# Around S42: how a small helical binder meets a carrier domain

Let's start with S42 on the target. In carrier proteins, a serine in this setting typically bears the flexible arm that holds the cargo. Here it sits beside D41 and L43, with a strip of leucines, L46, L50 and L51, running away from it and acidic residues all around.

The target is a carrier domain-containing protein from an unclassified Limnohabitans. Everything I show you, structures and binding outcomes alike, is calculated; nothing has been measured at the bench.

Target sequence: MELIKDNVRNQIASLLQEHMDIDPVLALQDTLFTELHKDFDSLSLLELQLLLEKEFEMEFDGLDRTAKMPTNVSEMADALIREHVLYLQRQAKKQIAKPDKSSESAAG

The binder is a 68-residue minibinder that lays two helices on this surface. Its first helix brings L11, F15 and F26 to the leucines and S42, while its second brings R52 to D41 and K56 to E47.

Starting binder, our first running best: QRARRRRAERLLRRFTGKLQRSFPEFLAEFAAENGASSPAEYAEAEARLRRRVRRKRRRLQAILLREQ

Predicted complex (target, then binder):
């Protein structure tokens, strides 16, 4: 499915509300995560990423700790959309890479 | 229920795998935030971080099952 940034932002805010009791109005104003929740850390971001992988039925393939971490909802949404494009590209390559030919016929 | 359990286990394995790959960085960040600099303080920070990981993992599992 095509991801629209505003829809992704709303979903992130919803997860932050449900999981961390963060006010979604403040989250949607792109308040820094650390200002929204004093204990927000890299572990919280990892947890959020996995919740997003579940919600959007995808997998992040970025580096575990060396990628720049998003600091607010819009940055997280941009990261998710980027990872979604990469995920779709990987899925498309799997379909193309399936060996389907038999003998020595030309198969691309 | 079975598909739900398999999906939850997969996501929890991903959580654990990402943590194992980056655990030194997670610990260094956490230890720095808590001012840990001695070996004993670092060990205490590690124990605290492992407890936080267990709590978040339990919460993630509950979310994935949705049935409470």
């Amino acid at each position: 499915m095509e991801l629209i940034k505003d829809n992704v932002r709303n979903q992130i805010a919803s997860l932050l509300q449900e999981h961390m009791d963060i006010d979604p109005v403040l989250a949607l104003q792109d308040t820094l995560f650390t200002e929204l929740h004093k204990d927000f850390d890299s572990l919280s971001l990892l947890e959020l990423q996995l919740l997003l992988e579940k919600e959007f039925e995808m997998e992040f393939d970025g580096l575990d700790r060396t990628a720049k971490m998003p600091t607010n909802v819009s940055e997280m949404a941009d990261a998710l959309i980027r990872e979604h494009v990469l995920y779709l590209q990987r899925q498309a390559k799997k379909q193309i890479a399936k060996p389907d030919k038999s003998s020595e016929s030309a198969a691309g | 229920q079975r598909a739900r359990r398999r999906r939850a286990e997969r996501l929890l394995r991903r959580f654990t795998g990402k943590l194992q790959r980056s655990f030194p960085e997670f610990l260094a960040e956490f230890a720095a935030e808590n001012g840990a600099s001695s070996p004993a303080e670092y060990a205490e920070a590690e124990a605290r971080l492992r407890r936080r990981v267990r709590r978040k993992r339990r919460r993630l599992q509950a979310i994935l099952l949705r049935e409470q």

## The acidic rim and H19

Our first mutant carries two changes, R21M on helix 1 and R59E on helix 2. In this mutant, the binder's hold on the target is predicted to be much weaker. Before, R21 pairs with the target's D64, and R59 hydrogen-bonds to the backbone of H19. Afterwards, the model finds no dependable arrangement. Swapping positive for negative on a target this acidic is a plausible reason, though the two changes can't be separated. The starting design stays.

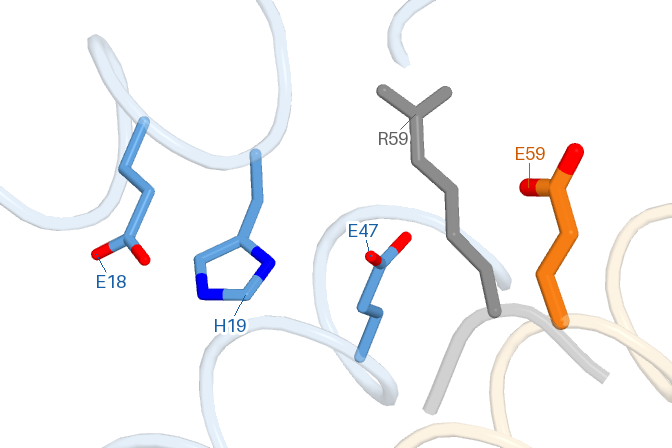
Close-up of R59E, with the old side chain gray, the new one orange, and target residues E18, H19 and E47 blue. These views use one predicted model apiece and draw its polar contacts as dashes; the description keeps to bonds found in a majority of the models.

Next, R14H, on helix 1. Following R14H, this binder is predicted to bind the target far less tightly. R14 pairs with E53, rests against E59 and hydrogen-bonds to the backbone of F60; with H14, no trustworthy pose remains. Histidine's compact ring may suit this spot poorly, but the contacts don't settle it. The running best is unchanged.

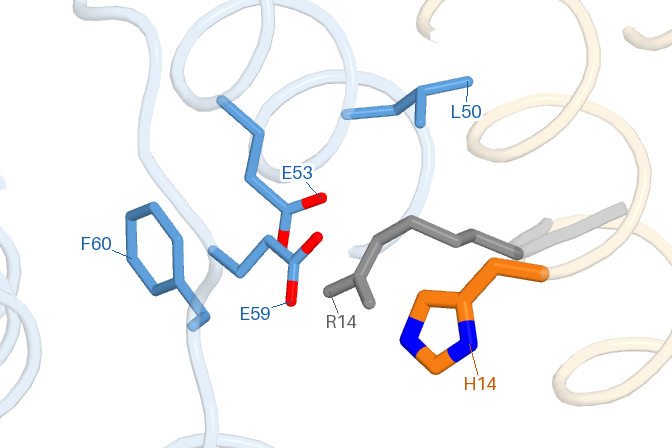
Close-up of R14H with target residues L50, E53, E59 and F60.

The same position again: R14Q, together with Q68N in the tail. Against the running best, this mutant likely wins on binding, by a plain predicted margin. Q14 gives up the charge pairing with E53 and hydrogen-bonds to E59 instead. Nearby, K18 now pairs with E53 and reaches the backbone of F60, while F15 and L19 lose their contact with L43. Perhaps removing one positive charge leaves E53 free for K18. Position 68 touches nothing steadily before or after, yet its share is untested. Both changes carry forward.

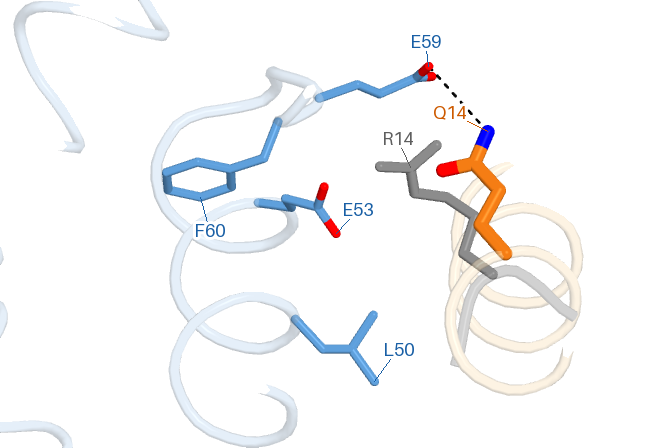
Close-up of R14Q with target residues L50, E53, E59 and F60.

## Helix 2 along the leucines

Now L64F, near the end of helix 2. In the L64F mutant, the binder's hold on the target is predicted to be about the same. Both side chains lie against L50 and K54. Phenylalanine is a larger oily group, but L11 loses L50, K18 loses the F60 backbone and R59 loses the H19 backbone, which may offset any benefit. We keep L64.

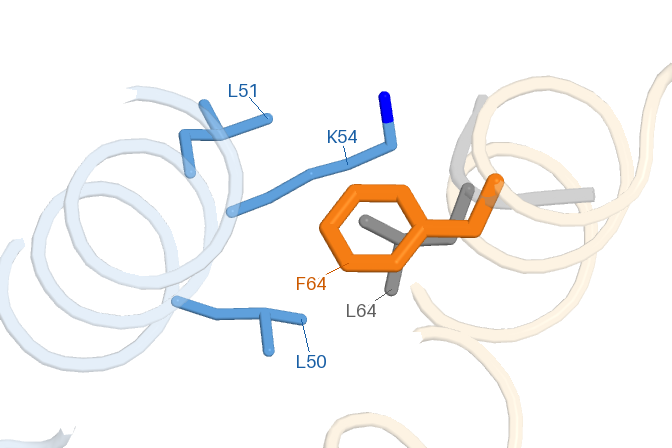
Close-up of L64F with target residues L50, L51 and K54.

One residue earlier on the same helix sits I63R. Following I63R, this binder is predicted to bind the target far less tightly. I63 rests against H19, and in the starting design it also met L51. With arginine there, the model can't place the binder reliably. The likely reason is a charged side chain where an oily one was nestled. The running best holds.

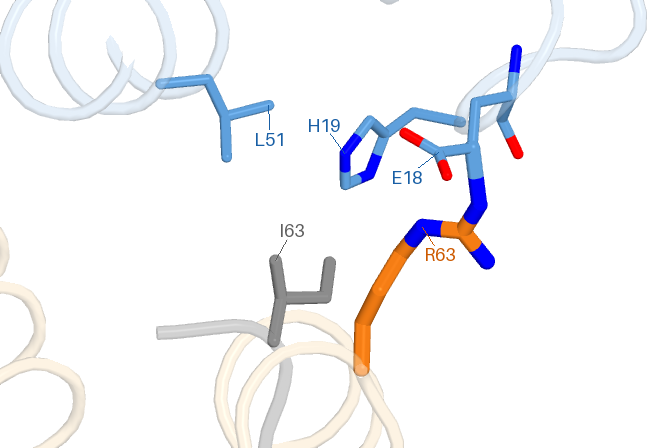
Close-up of I63R with target residues E18, H19 and L51.

## Along helix 1, from E57 to S42

Back to helix 1, with R21P. Against the running best, R21P likely loses on binding, and the predicted loss is large. Neither residue has a steady contact with the target here, but the whole binder sits differently. Proline disrupts helices, so the damage is probably to the binder's own shape. R21 stays.

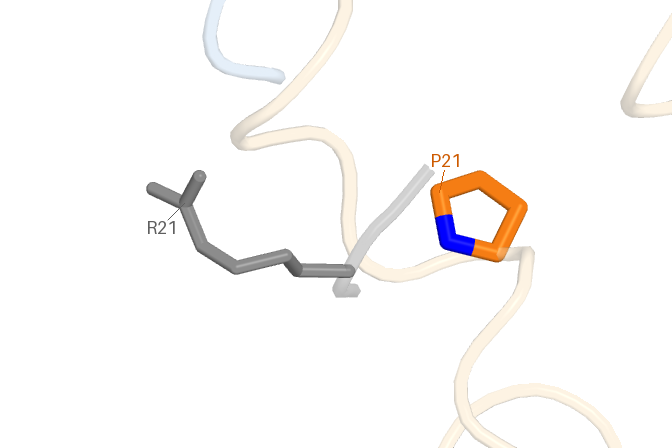
Close-up of R21P, with the old binder laid onto the new pose and no target residue close enough to be drawn.

Near the start of this helix, take R7L. In the R7L mutant, the binder's hold on the target is predicted to be much weaker. R7 is busy: it hydrogen-bonds to the backbones of E53 and M58, lies against E57 and pairs with E59. Leucine can offer neither the charge nor the hydrogen bonds, and the predicted pose falls apart. We keep R7.

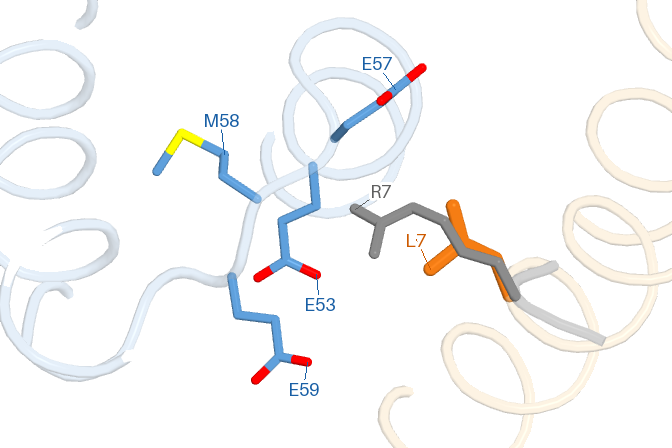
Close-up of R7L with target residues E53, E57, M58 and E59.

The next mutant pairs E29D on helix 1 with R59E on helix 2. Following these two changes, this binder is predicted to bind the target far less tightly. E29 hydrogen-bonds to S42, and R59 both lies on H19 and bonds to its backbone. Neither contact survives in a pose we could rely on. Aspartate keeps the charge but is shorter; R59E reverses the charge, as in our first mutant. Which one does the harm remains open, and neither is kept.

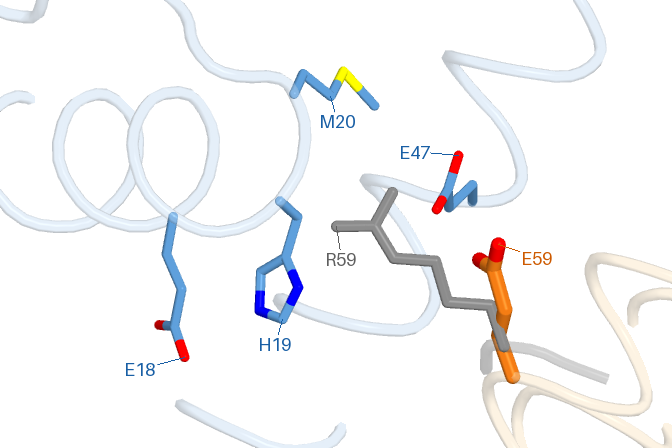
Close-up of R59E, laid onto the earlier design's pose, with target residues E18, H19, M20 and E47.

Still on helix 1, we make L11D and F26Y together. Against the running best, this mutant likely loses on binding, again with a large predicted drop. L11 lies among L50, E53, K54 and E59, while F26 covers S42, L43 and L46. No firm pose comes back. An acid at position 11 would face E53 and E59, so repulsion is a fair suspicion; F26Y adds only a hydroxyl, but its effect isn't isolated. Both are dropped.

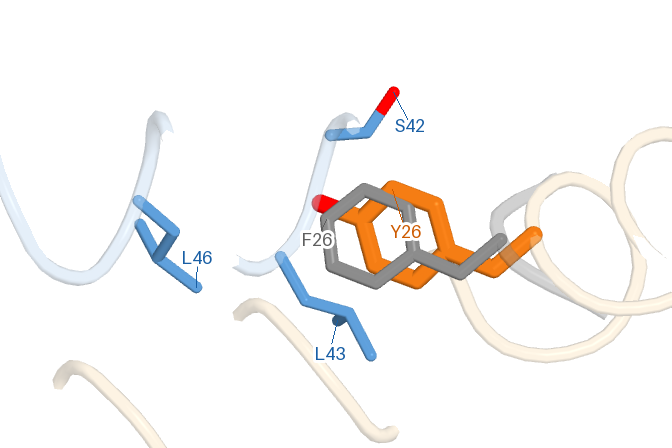
Close-up of F26Y with target residues S42, L43 and L46.

Then E29R, the residue facing our serine. In the E29R mutant, the binder's hold on the target is predicted to be much weaker. E29's hydrogen bond to S42 is gone, along with any dependable pose. Arginine can also hydrogen-bond to a serine, so that contact alone doesn't explain the result; the longer, oppositely charged side chain may simply not fit. E29 stays.

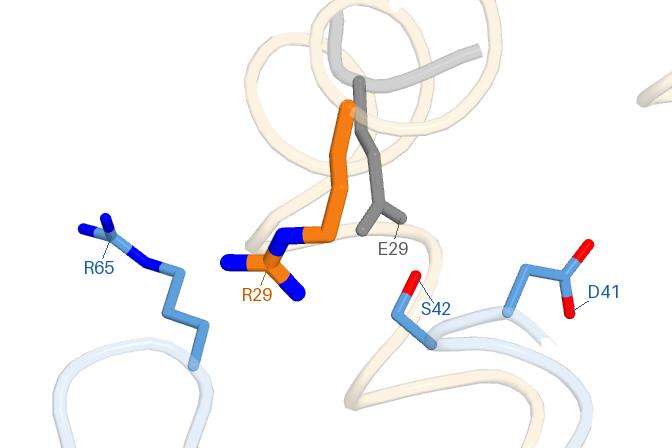
Close-up of E29R with target residues D41, S42 and R65.

## The leucine patch

Here we combine L12M on helix 1 with L60D on helix 2. Following these changes, this binder is predicted to bind the target far less tightly. L12 only grazes L50, whereas L60 sits squarely on E47, L50 and L51. The modelled complex no longer settles. An acid set against leucines and beside E47 is a likely culprit, though L12M is not tested alone. The running best stands.

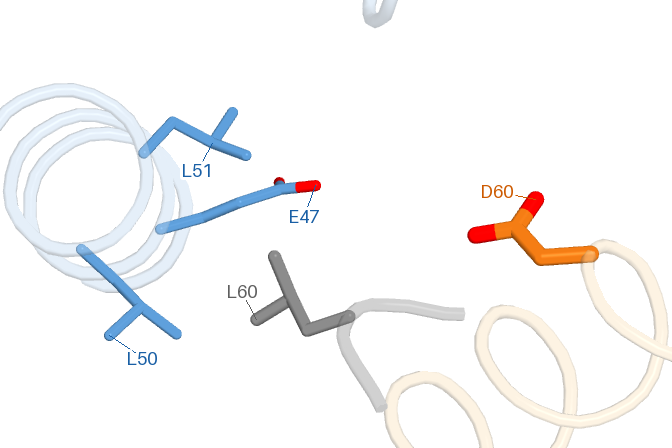
Close-up of L60D, laid onto the earlier design's pose, with target residues E47, L50 and L51.

L64F returns, now with S22M on helix 1. Against the running best, this pair likely wins on binding, by a plain predicted margin. F64 covers L50, L51 and K54, adding L51 to what L64 touched. R7 gains M58, and L11 loses L50. M22, like S22, has no steady contact with the target. Since L64F alone came out level, the gain may need S22M or the pairing; the contacts don't say which. Both changes carry forward.

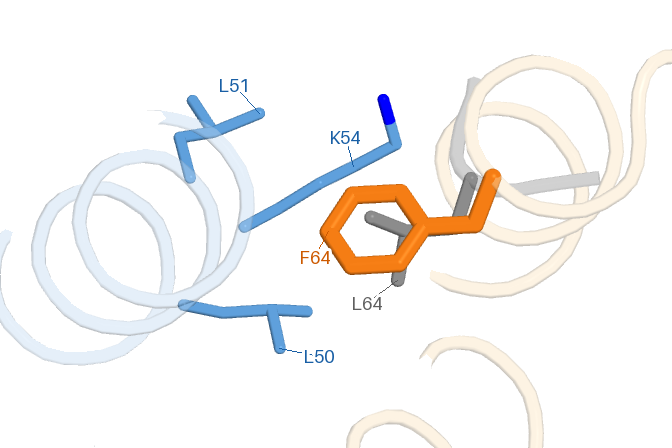
Close-up of L64F with target residues L50, L51 and K54.

Now a smaller side chain in the middle of helix 2: V53A. In the V53A mutant, the binder's hold on the target is predicted to be stronger, by a plain margin. A53 still touches L43, as V53 did. Around it, F15 regains L43, L11 regains L50 and K56 settles on E47, while R7 loses M58, L11 loses E59 and L19 loses L46. Perhaps the smaller alanine gives its neighbors room. This change is made alone, so the gain is its own, and it carries forward.

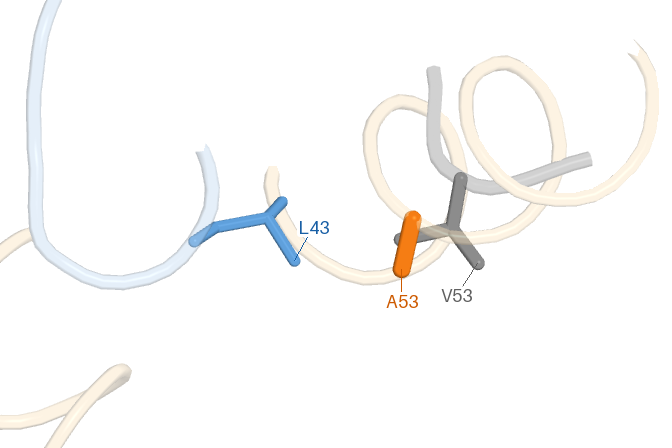
Close-up of V53A with target residue L43.

## Edges and core

Away from the contact surface, we change Y42R and Q61L, both on helix 2. Following these, this binder is predicted to bind the target less tightly. None of the four side chains has a steady contact with the target, so the contacts don't explain the loss. The running best remains.

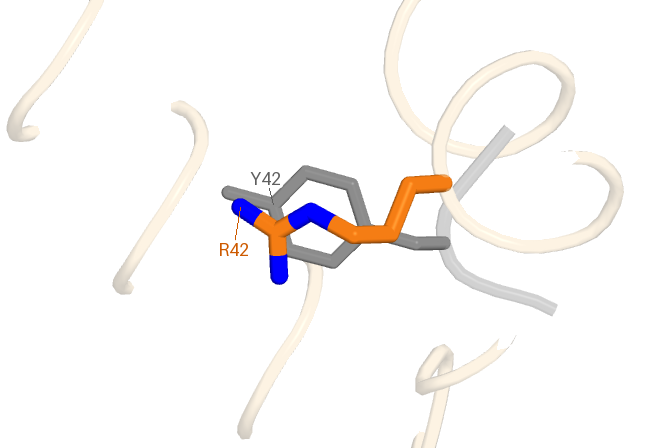
Close-up of Y42R, with no target residue close enough to be drawn.

R7L comes back, this time with A3M, also on helix 1. Against the running best, this mutant likely loses on binding, by a plain predicted margin. R7 hydrogen-bonds to the backbone of E53 and lies on E57; L7 touches nothing steadily. R10 picks up E59, evidently without making good the loss. Position 3 has no steady contact either way. Losing R7's polar contacts is the likelier reason, and R7 stays.

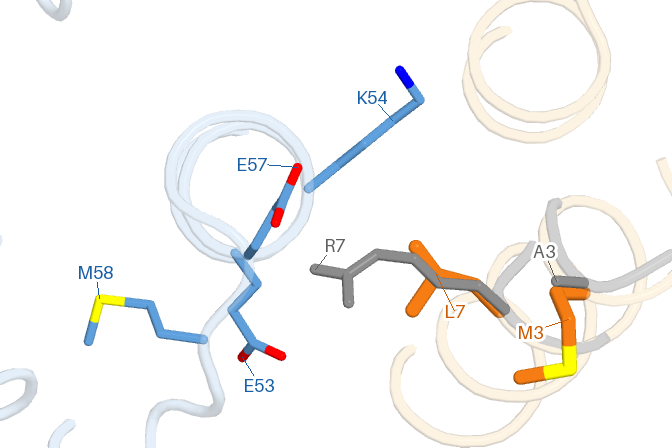
Close-up of R7L and A3M with target residues E53, K54, E57 and M58.

Finally, F15L on helix 1 joins I63R on helix 2. In this mutant, the binder's hold on the target is predicted to be much weaker. F15 covers L43, L46 and L50; I63 rests on H19 and L51. No reliable pose survives. I63R is just as damaging by itself, so charge in an oily spot probably matters again, while F15L's share stays unknown. Neither is kept.

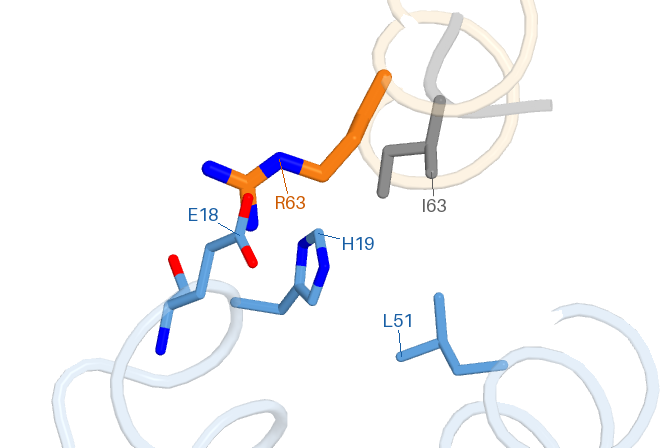
Close-up of I63R, laid onto the earlier design's pose, with target residues E18, H19 and L51.

The overall best is therefore the V53A mutant, which also carries R14Q, Q68N, S22M and L64F. It is predicted to bind far better than the starting design.

Final binder: QRARRRRAERLLRQFTGKLQRMFPEFLAEFAAENGASSPAEYAEAEARLRRRARRKRRRLQAIFLREN

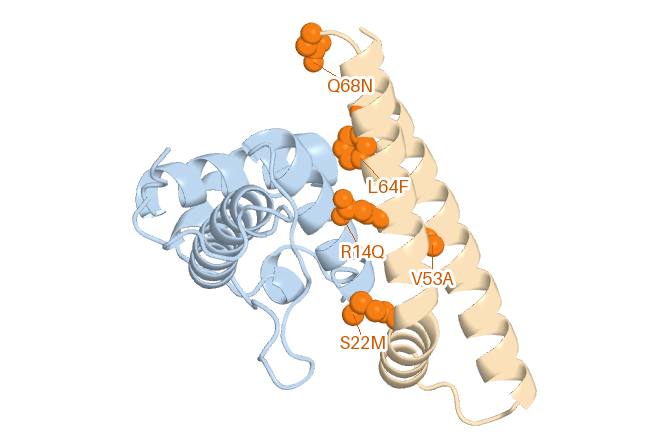
The whole final complex, with the target pale blue, the binder pale orange, and the side chains that differ from the start shown as orange spheres.

## What this target wants from a binder

The predictions favor an oily core against L43, L46, L50 and L51, supplied by L11, F15, F26, L60, I63 and F64. Position 63 gives the clearest warning: arginine fails there even alone. Acids at 11 and 60 also look unwise, though each was tried with a partner. At 64, leucine and phenylalanine come out level by themselves. At 53, beside L43, small is better.

Around that core, the acidic rim favors selected polar and positive side chains: R7 at E53 and E57, K18 at E53, R52 at D41 and K56 at E47. R7 is the best tested of these, losing both times it becomes leucine. R59, at H19, looks worth keeping, though its reversal was never tried alone. But more positive charge isn't always better: glutamine at 14 does well, with Q68N alongside, where histidine does badly.

Near S42, keep E29 rather than arginine, even with D41 close by. And keep proline out of the middle of helix 1: a residue that never touches the target can still decide how the binder sits.